Client: The target is a MIP18 family-like domain-containing protein from Bacilli: MDEALKENLIGALENVIDPELGIDIVNLGLIYDVDLNEEGTAIVTMTLTAMGCPLAGHIEADVKAALSDIPEVKDTQVNIVWSPPWSKDKMSRYAKIALGIPD

The starting nanobody, numbered sequentially along its chain, is: AVQLQASGGGFVQPGGSLRLSCAASGFTFSAFIMGWFRQAPGKEREFVSYILRNPGRTYYEDSVKGRFTISRDNSKNTVYLQMNSLRAEDTATYYCAAERPPLGDGPEIEYWGQGTQVTVSS

The predicted pose of the binder on its target:
Amino acid sequence: MDEALKENLIGALENVIDPELGIDIVNLGLIYDVDLNEEGTAIVTMTLTAMGCPLAGHIEADVKAALSDIPEVKDTQVNIVWSPPWSKDKMSRYAKIALGIPD
Amino acid sequence: AVQLQASGGGFVQPGGSLRLSCAASGFTFSAFIMGWFRQAPGKEREFVSYILRNPGRTYYEDSVKGRFTISRDNSKNTVYLQMNSLRAEDTATYYCAAERPPLGDGPEIEYWGQGTQVTVSS
């Protein structure tokens, strides 16, 4: 996958908001990898801020919807992983400021 | 070479308006979150505003909400700060900044401009 297409996929994921925190999943540091295979399947490897989050299905559905607008994407697979575990240090500076978290 | 060239500062009376511009070069502007920070003499640099890569999501420090508006034009590689209802406490050097958050655990990429002076005084 070329870098321009990867940036487009990541840019679309910035529209997926964690409804508890009000910050997009990219800036929360929840996205570990994004790939697009030759069959047009986008493969999103991501985590959540806590295991057993009741909004996991909502976030997964929003990921699929956000990427479906990209012409190269025919299908989306969301892989929720728990290793490495998420921590606040994975957030961008913007996200830390928005949530009032000291650097 | 990466450059962030801030301009549009000046002297203005309380209640007045200024529009700051920050022209960027040397990096892929559309891939970066853009922001404004400010620093008054003898004080720490403080956050003013951020705008995400797709224009429409913005965040503001509480004291500037409703008075300042950040915007960006990716075709001109430029971020703007419209400052209305200016107050004496808005006096500072205003700096634009660019951030690309890491994917996974990669290092954060961050660039800073030289700044432009804003002075609000009667």

Consultant: Every structure and every effect on binding here is a computational prediction, not a measurement.

Client: What happens with serine in place of Asn54, in CDR2?

Consultant: The edit is predicted to be beneficial and enters the baseline. Asparagine only grazes the target's Gly11 and Asn15, whereas serine hydrogen-bonds to Asn15. The shorter side chain may place its polar group more comfortably against this helix.

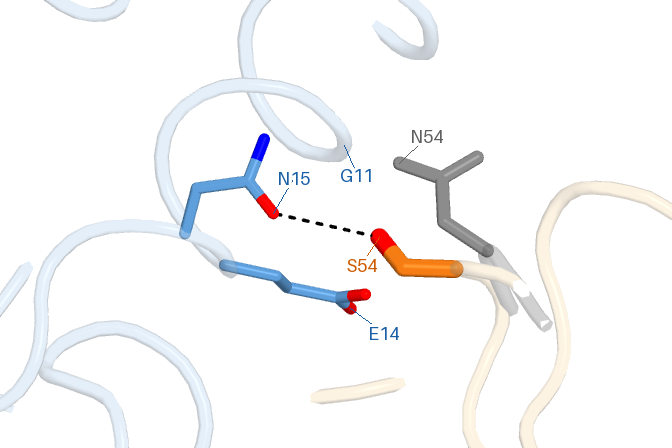
Serine (orange) in place of Asn54 (gray), with target Gly11, Glu14 and Asn15 (blue). Throughout, dashed lines are the polar contacts of just the one model drawn; the text follows the consensus of the predictions, so the two can differ.

Client: And glutamate in place of Ile33, in CDR1?

Consultant: This candidate underperforms in silico. Glutamate gains a hydrogen bond to target Asn27 but gives up isoleucine's contact with target Tyr94. It also brings a negative charge near target Glu14, which probably repels it.

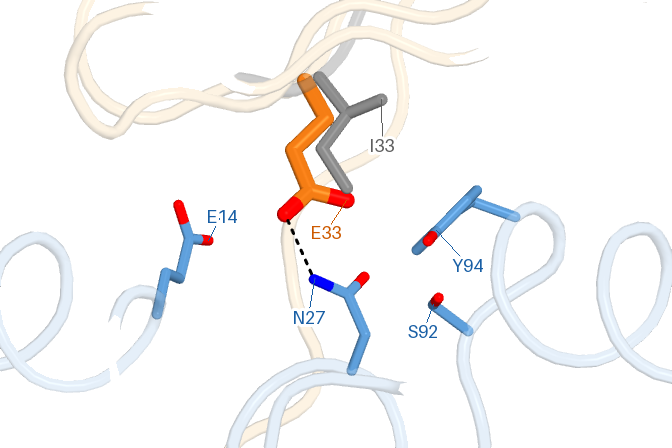
Glutamate in place of Ile33, with target Glu14, Asn27 and Tyr94.

Client: What about asparagine in place of Ala31 in CDR1, with tryptophan in place of Arg53 in CDR2?

Consultant: That is expected to be a much weaker binder. Asparagine keeps alanine's contact with target Glu7 and bonds to its backbone. Tryptophan rests on target Gly11 but cannot replace arginine's salt bridges to Glu7 and Glu14. That loss may contribute, though neither edit is isolated.

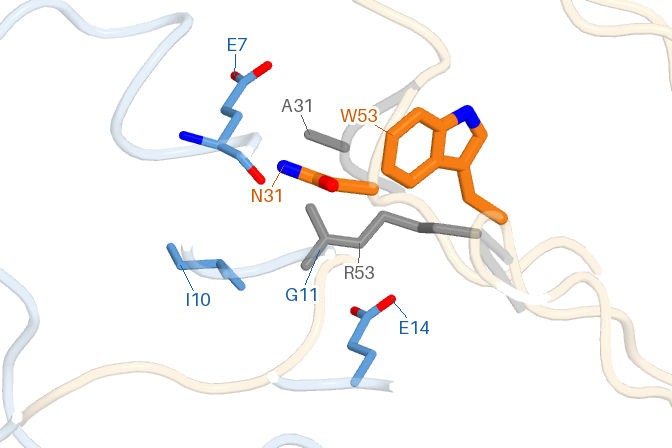
Tryptophan in place of Arg53 and asparagine in place of Ala31, with target Glu7, Gly11 and Glu14.

Client: In CDR3, how about alanine in place of Pro102, serine in place of Glu108 and leucine in place of Glu110?

Consultant: Together they outperform the baseline in silico and are carried forward. The local contacts don't explain it: proline's contact with target Ser92 disappears, as do Glu108's hydrogen bond and Glu110's salt bridge to target Arg93. Elsewhere, CDR2 gains hydrogen bonds to target Gly11 and Glu14, which may compensate.

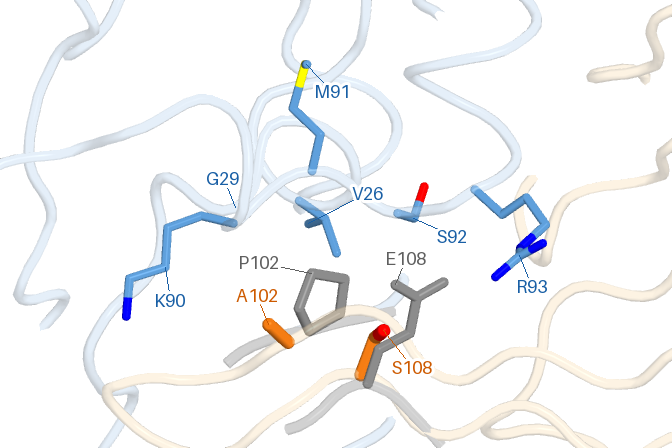
Alanine in place of Pro102 and serine in place of Glu108, with target Val26, Ser92 and Arg93.

Client: And glycine in place of Ser54, with lysine in place of Arg100 in CDR3?

Consultant: The pair is predicted to be beneficial and joins the baseline. Lysine forms a salt bridge with target Glu7, which arginine hardly reaches. Glycine retains only serine's backbone hydrogen bond to target Glu14, while the binder's Pro55 settles against that residue. Either edit could be responsible.

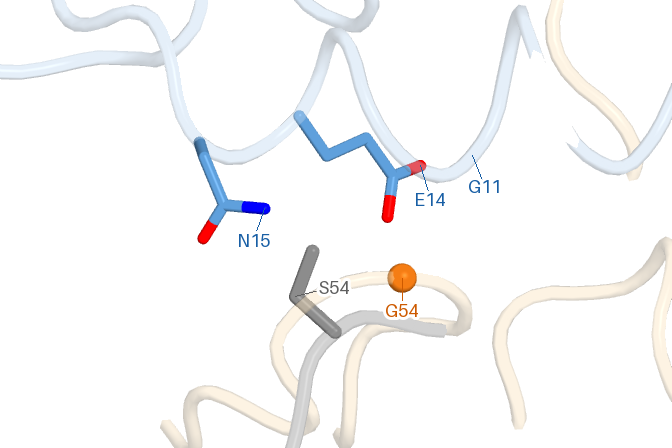
Glycine in place of Ser54, with target Gly11, Glu14 and Asn15.

Client: What of isoleucine in place of both Arg53 and CDR3's Leu103?

Consultant: A weaker binder is expected. Ile53 stays against target Glu14 but lacks the salt bridges. Leu103 lies across target Ile10, Ile31 and Tyr32, whereas isoleucine, branching nearer the backbone, reaches only Ile31 here.

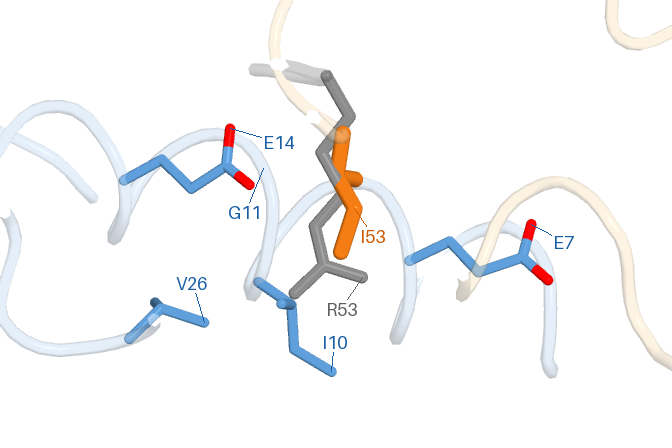
Isoleucine in place of Arg53, with target Glu7 and Glu14.

Client: Suppose we have leucine in place of Ile33, serine in place of Gly54 and isoleucine in place of Leu103?

Consultant: The combination is predicted to be neutral, so the baseline stands. Leu33 gains contact with target Tyr94, while position 54 loses its bond to target Glu14 and position 103 lets go of target Tyr32. Gains and losses may cancel.

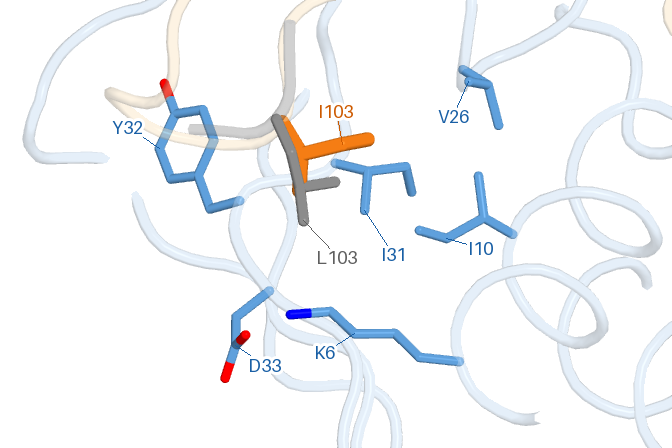
Isoleucine in place of Leu103, with target Ile10, Ile31 and Tyr32.

Client: And leucine in place of Ile33 and serine in place of Gly54, now with aspartate in place of Gly56 in CDR2?

Consultant: It performs about like the baseline in silico and is not kept. Again, contact with target Tyr94 comes as the bond to target Glu14 goes. Neither glycine nor aspartate at 56 steadily touches the target.

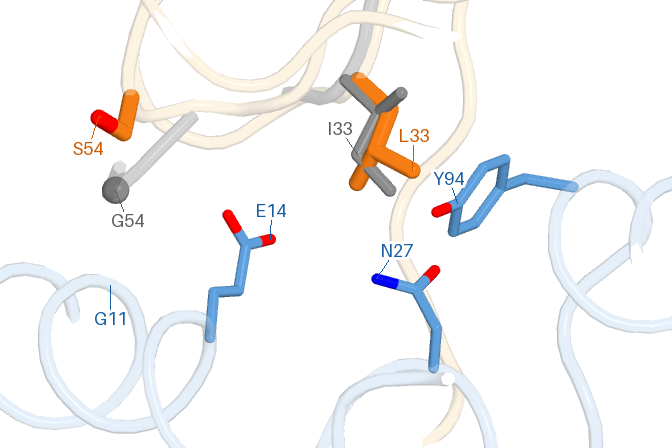
Leucine in place of Ile33 and serine in place of Gly54, with target Glu14 and Tyr94.

Client: How does valine in place of Arg53 fare with serine in place of Pro101, in CDR3?

Consultant: They are predicted to be strongly deleterious. In the baseline, Arg53 pairs with target Glu7 and Glu14, and Pro101 leans on target Ser92. This candidate cannot be placed reliably on the target, so there are no new contacts to interpret.

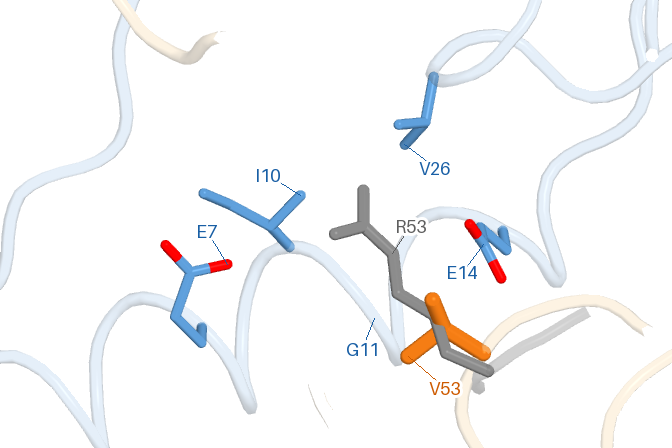
Valine in place of Arg53, overlaid on the baseline's pose, with target Glu7 and Glu14.

Client: What about threonine in place of Gly54, valine in place of CDR2's Arg57 and tryptophan in place of Leu103?

Consultant: This candidate underperforms by a wide margin in silico. Threonine bonds to the backbone of target Gly11 instead of to Glu14, and valine loses arginine's hydrogen bond to the Glu14 backbone. Tryptophan keeps target Ile10 and Ile31, exchanging Tyr32 for Lys6 and Asp33. The looser hold on Glu14 or the added bulk could be at fault.

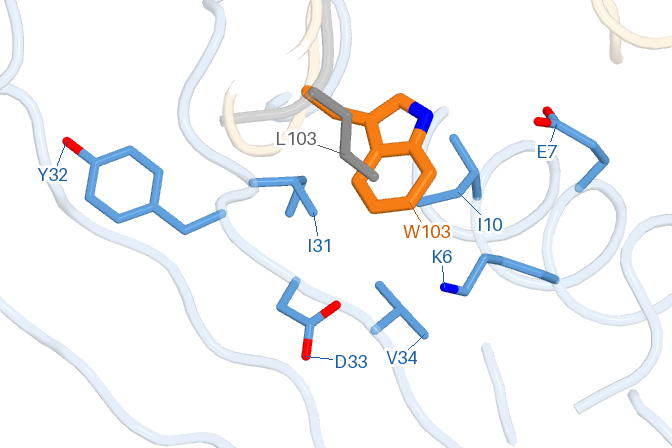
Tryptophan in place of Leu103, with target Lys6, Ile10, Ile31 and Asp33.

Client: And arginine in place of both Lys100 and Ser108?

Consultant: That is expected to bind more weakly. Position 100 keeps its salt bridge to target Glu7. Unlike serine, Arg108 reaches the target, meeting its Met91 and Ser92 and pairing with its Asp103. It also approaches target Lys96, where repulsion may outweigh those gains.

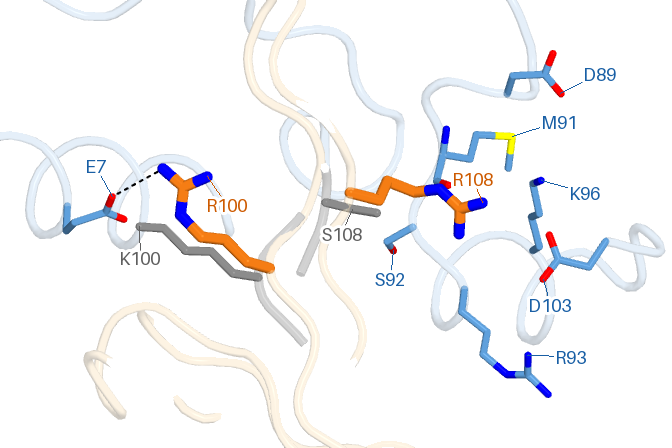
Arginine in place of Ser108 and Lys100, with target Glu7, Lys96 and Asp103.

Client: How about tryptophan in place of Arg53, isoleucine in place of Leu103 and tyrosine in place of Leu110?

Consultant: The set is predicted to be deleterious. Tyrosine meets target Arg93 more fully than leucine does, but Ile103 loses target Tyr32, and Trp53 again trades salt bridges for contact with target Gly11. Their separate effects are unknown.

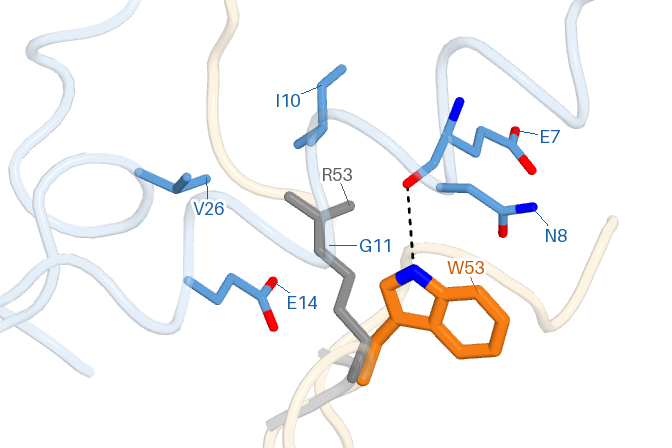
Tryptophan in place of Arg53, with target Glu7, Gly11 and Glu14.

Client: And asparagine in place of Gly54, with arginine in place of Ser108?

Consultant: It underperforms in silico. Arg108 gains contact with target Ser92, while asparagine loses glycine's backbone bond to target Glu14 and merely skims the helix. That fits the earlier preference for serine over asparagine, though arginine may share the blame.

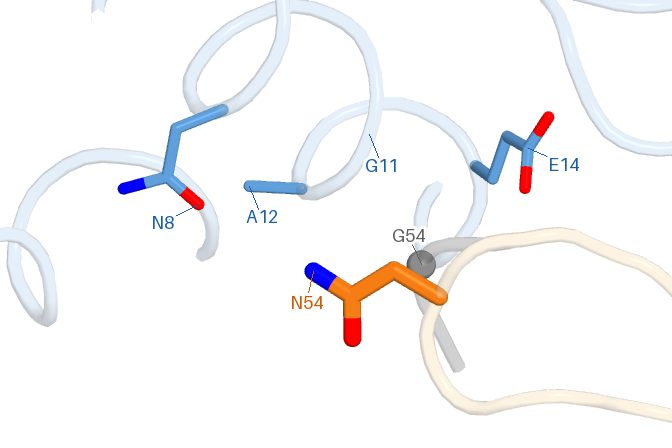
Asparagine in place of Gly54, with target Gly11, Ala12 and Glu14.

Client: What about serine in place of Ile33 and lysine in place of Arg53?

Consultant: A much weaker binder is expected. Lysine keeps the salt bridge to target Glu7 but loses Glu14. Serine, like isoleucine in this baseline, makes only glancing contact, and the binder's Leu52 and Tyr59 lose target Tyr94 and Ile97, respectively. Conserving charge does not guarantee conserving the interface.

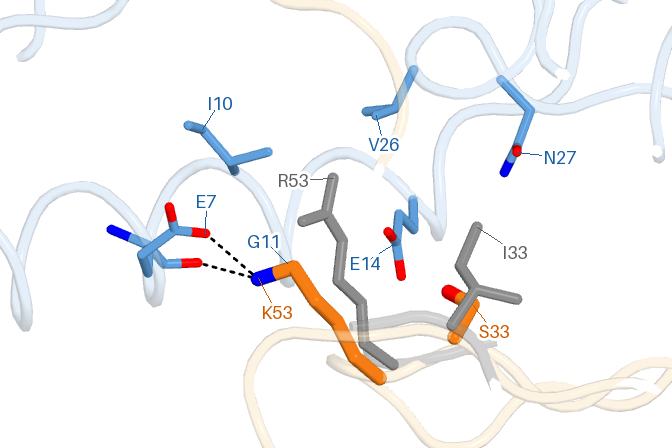
Lysine in place of Arg53 and serine in place of Ile33, with target Glu7, Glu14 and Asn27.

Client: And isoleucine in place of Arg53, with serine in place of Gly54?

Consultant: This candidate outperforms the baseline in silico and replaces it. Arginine's salt bridges go, but both positions keep their backbone bonds to target Glu14, and serine adds side-chain hydrogen bonds to Glu14 and Asn15. The binder's Ile33 also regains target Tyr94. The salt bridges therefore seem dispensable, perhaps when serine supplies other polar contacts.

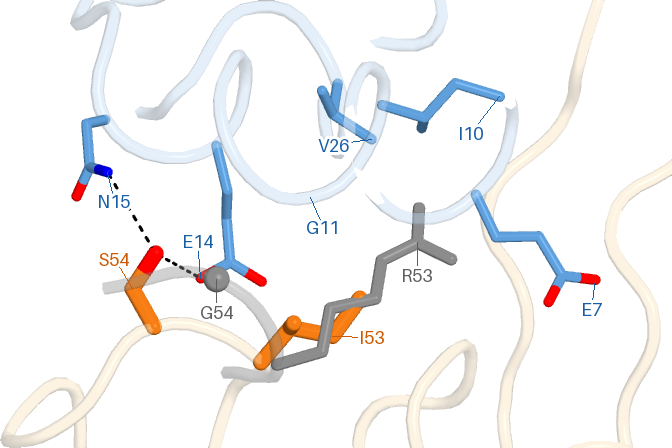
Isoleucine in place of Arg53 and serine in place of Gly54, with target Glu7, Glu14 and Asn15.

Client: From there, what about leucine in place of Ile33 and glycine in place of Ser54?

Consultant: The pair is predicted to be strongly deleterious. Leucine preserves contact with target Tyr94, but glycine removes the side-chain bonds to target Glu14 and Asn15. Since glycine is tolerated beside Arg53, the serine hydroxyl plausibly matters more beside Ile53, although the edit is not isolated.

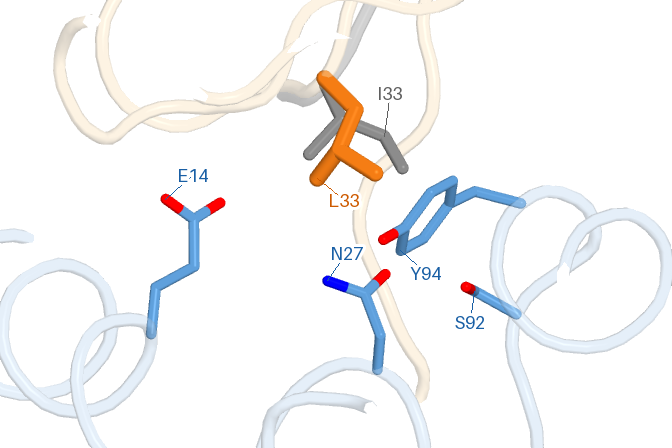
Leucine in place of Ile33, with target Asn27 and Tyr94.

Client: And lysine in place of Thr28 in CDR1, with valine in place of Tyr50 in CDR2?

Consultant: It underperforms severely in silico. In the baseline, Thr28 touches target Glu7 and Tyr50 lies against target Tyr94. Removing that aromatic ring could be costly, but no trustworthy bound arrangement emerges to confirm it.

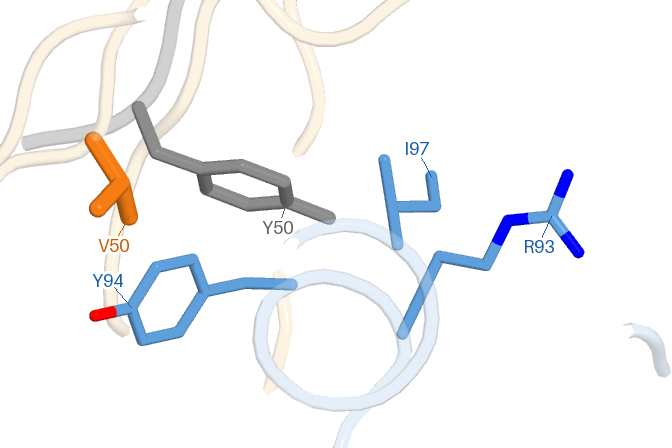
Valine in place of Tyr50, with target Arg93, Tyr94 and Ile97.

Client: How about leucine in place of Ile33 and proline in place of Ala102?

Consultant: They are predicted to be neutral and are not adopted. Leucine keeps target Tyr94. Proline fits against target Asn27, Gly29 and Ser92, while alanine only brushes the surface, but the binder's Lys100 loses its salt bridge, possibly offsetting the gain.

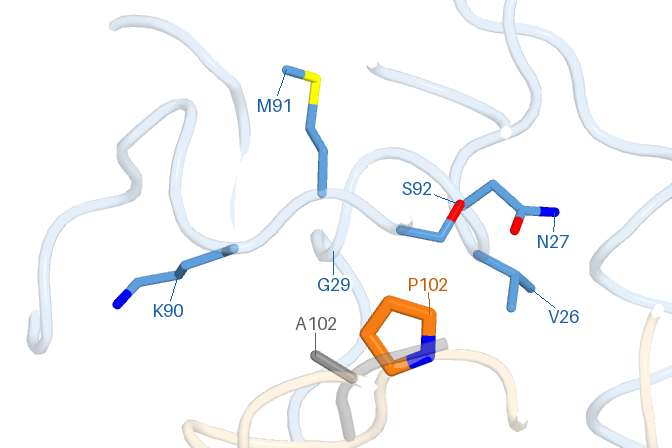
Proline in place of Ala102, with target Asn27, Gly29 and Ser92.

Client: And glutamine in place of Ile33, with arginine in place of Leu52 in CDR2?

Consultant: This is expected to be a far weaker binder. Glutamine exchanges target Tyr94 for a hydrogen bond to Asn27. Arg52 keeps leucine's contacts with target Glu14 and Tyr94, adds hydrogen bonds and pairs with target Asp24, but the binder's Arg57 loses that same partner. The new salt bridge apparently just displaces an existing one.

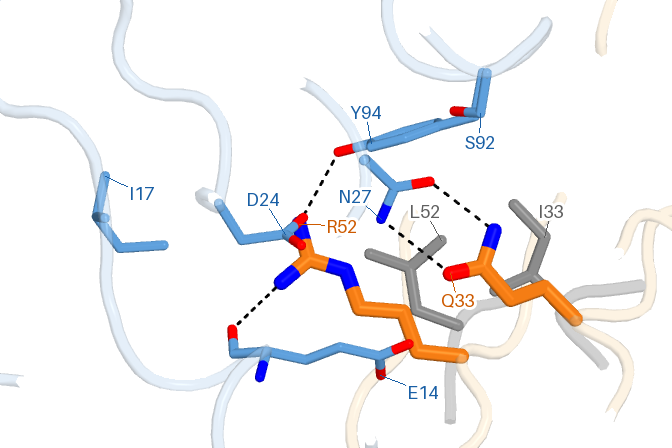
Arginine in place of Leu52 and glutamine in place of Ile33, with target Glu14, Asp24, Asn27 and Tyr94.

Client: Which design comes out best overall?

Consultant: The baseline carrying Ile53, Ser54, Lys100, Ala102, Ser108 and Leu110. Its interface is confidently modelled, and it is expected to be a much stronger binder than the starting nanobody. Its sequence is: AVQLQASGGGFVQPGGSLRLSCAASGFTFSAFIMGWFRQAPGKEREFVSYILISPGRTYYEDSVKGRFTISRDNSKNTVYLQMNSLRAEDTATYYCAAEKPALGDGPSILYWGQGTQVTVSS

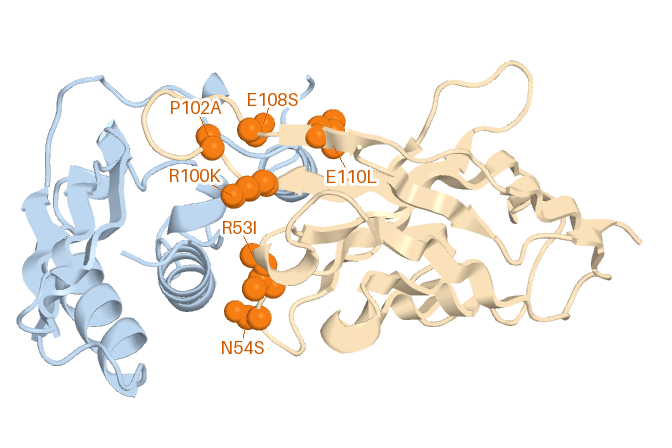
The whole final complex, with the target pale blue, the binder pale orange and side chains that differ from the start as orange spheres.

Client: So what does this target want from a binder?

Consultant: The predictions favor aromatic and aliphatic cover over the target's Tyr94, Ile97 and Ala98, supplied by the binder's Ile33, Tyr50, Leu52 and Tyr59 and its framework Phe37 and Phe47. At target Glu14 and Asn15, they favor CDR2 backbone hydrogen bonds and a small residue at 54, particularly serine when 53 is isoleucine. The binder's positive Arg57 and Lys100 pair with target Asp24 and Glu7. In CDR3, Leu103 covers target Ile10 and Ile31, while Glu99 and Gly104 bond to the target's backbone, though no edit tests those two.

The predictions lean against polar residues at binder position 33, tryptophan at 53, asparagine at 54, glycine at 54 beside Ile53, and arginine at 52 or 108. Candidates that give up Tyr50 or Arg57 also fare poorly. Most of this evidence comes from combined edits, so neighbouring positions are best judged together.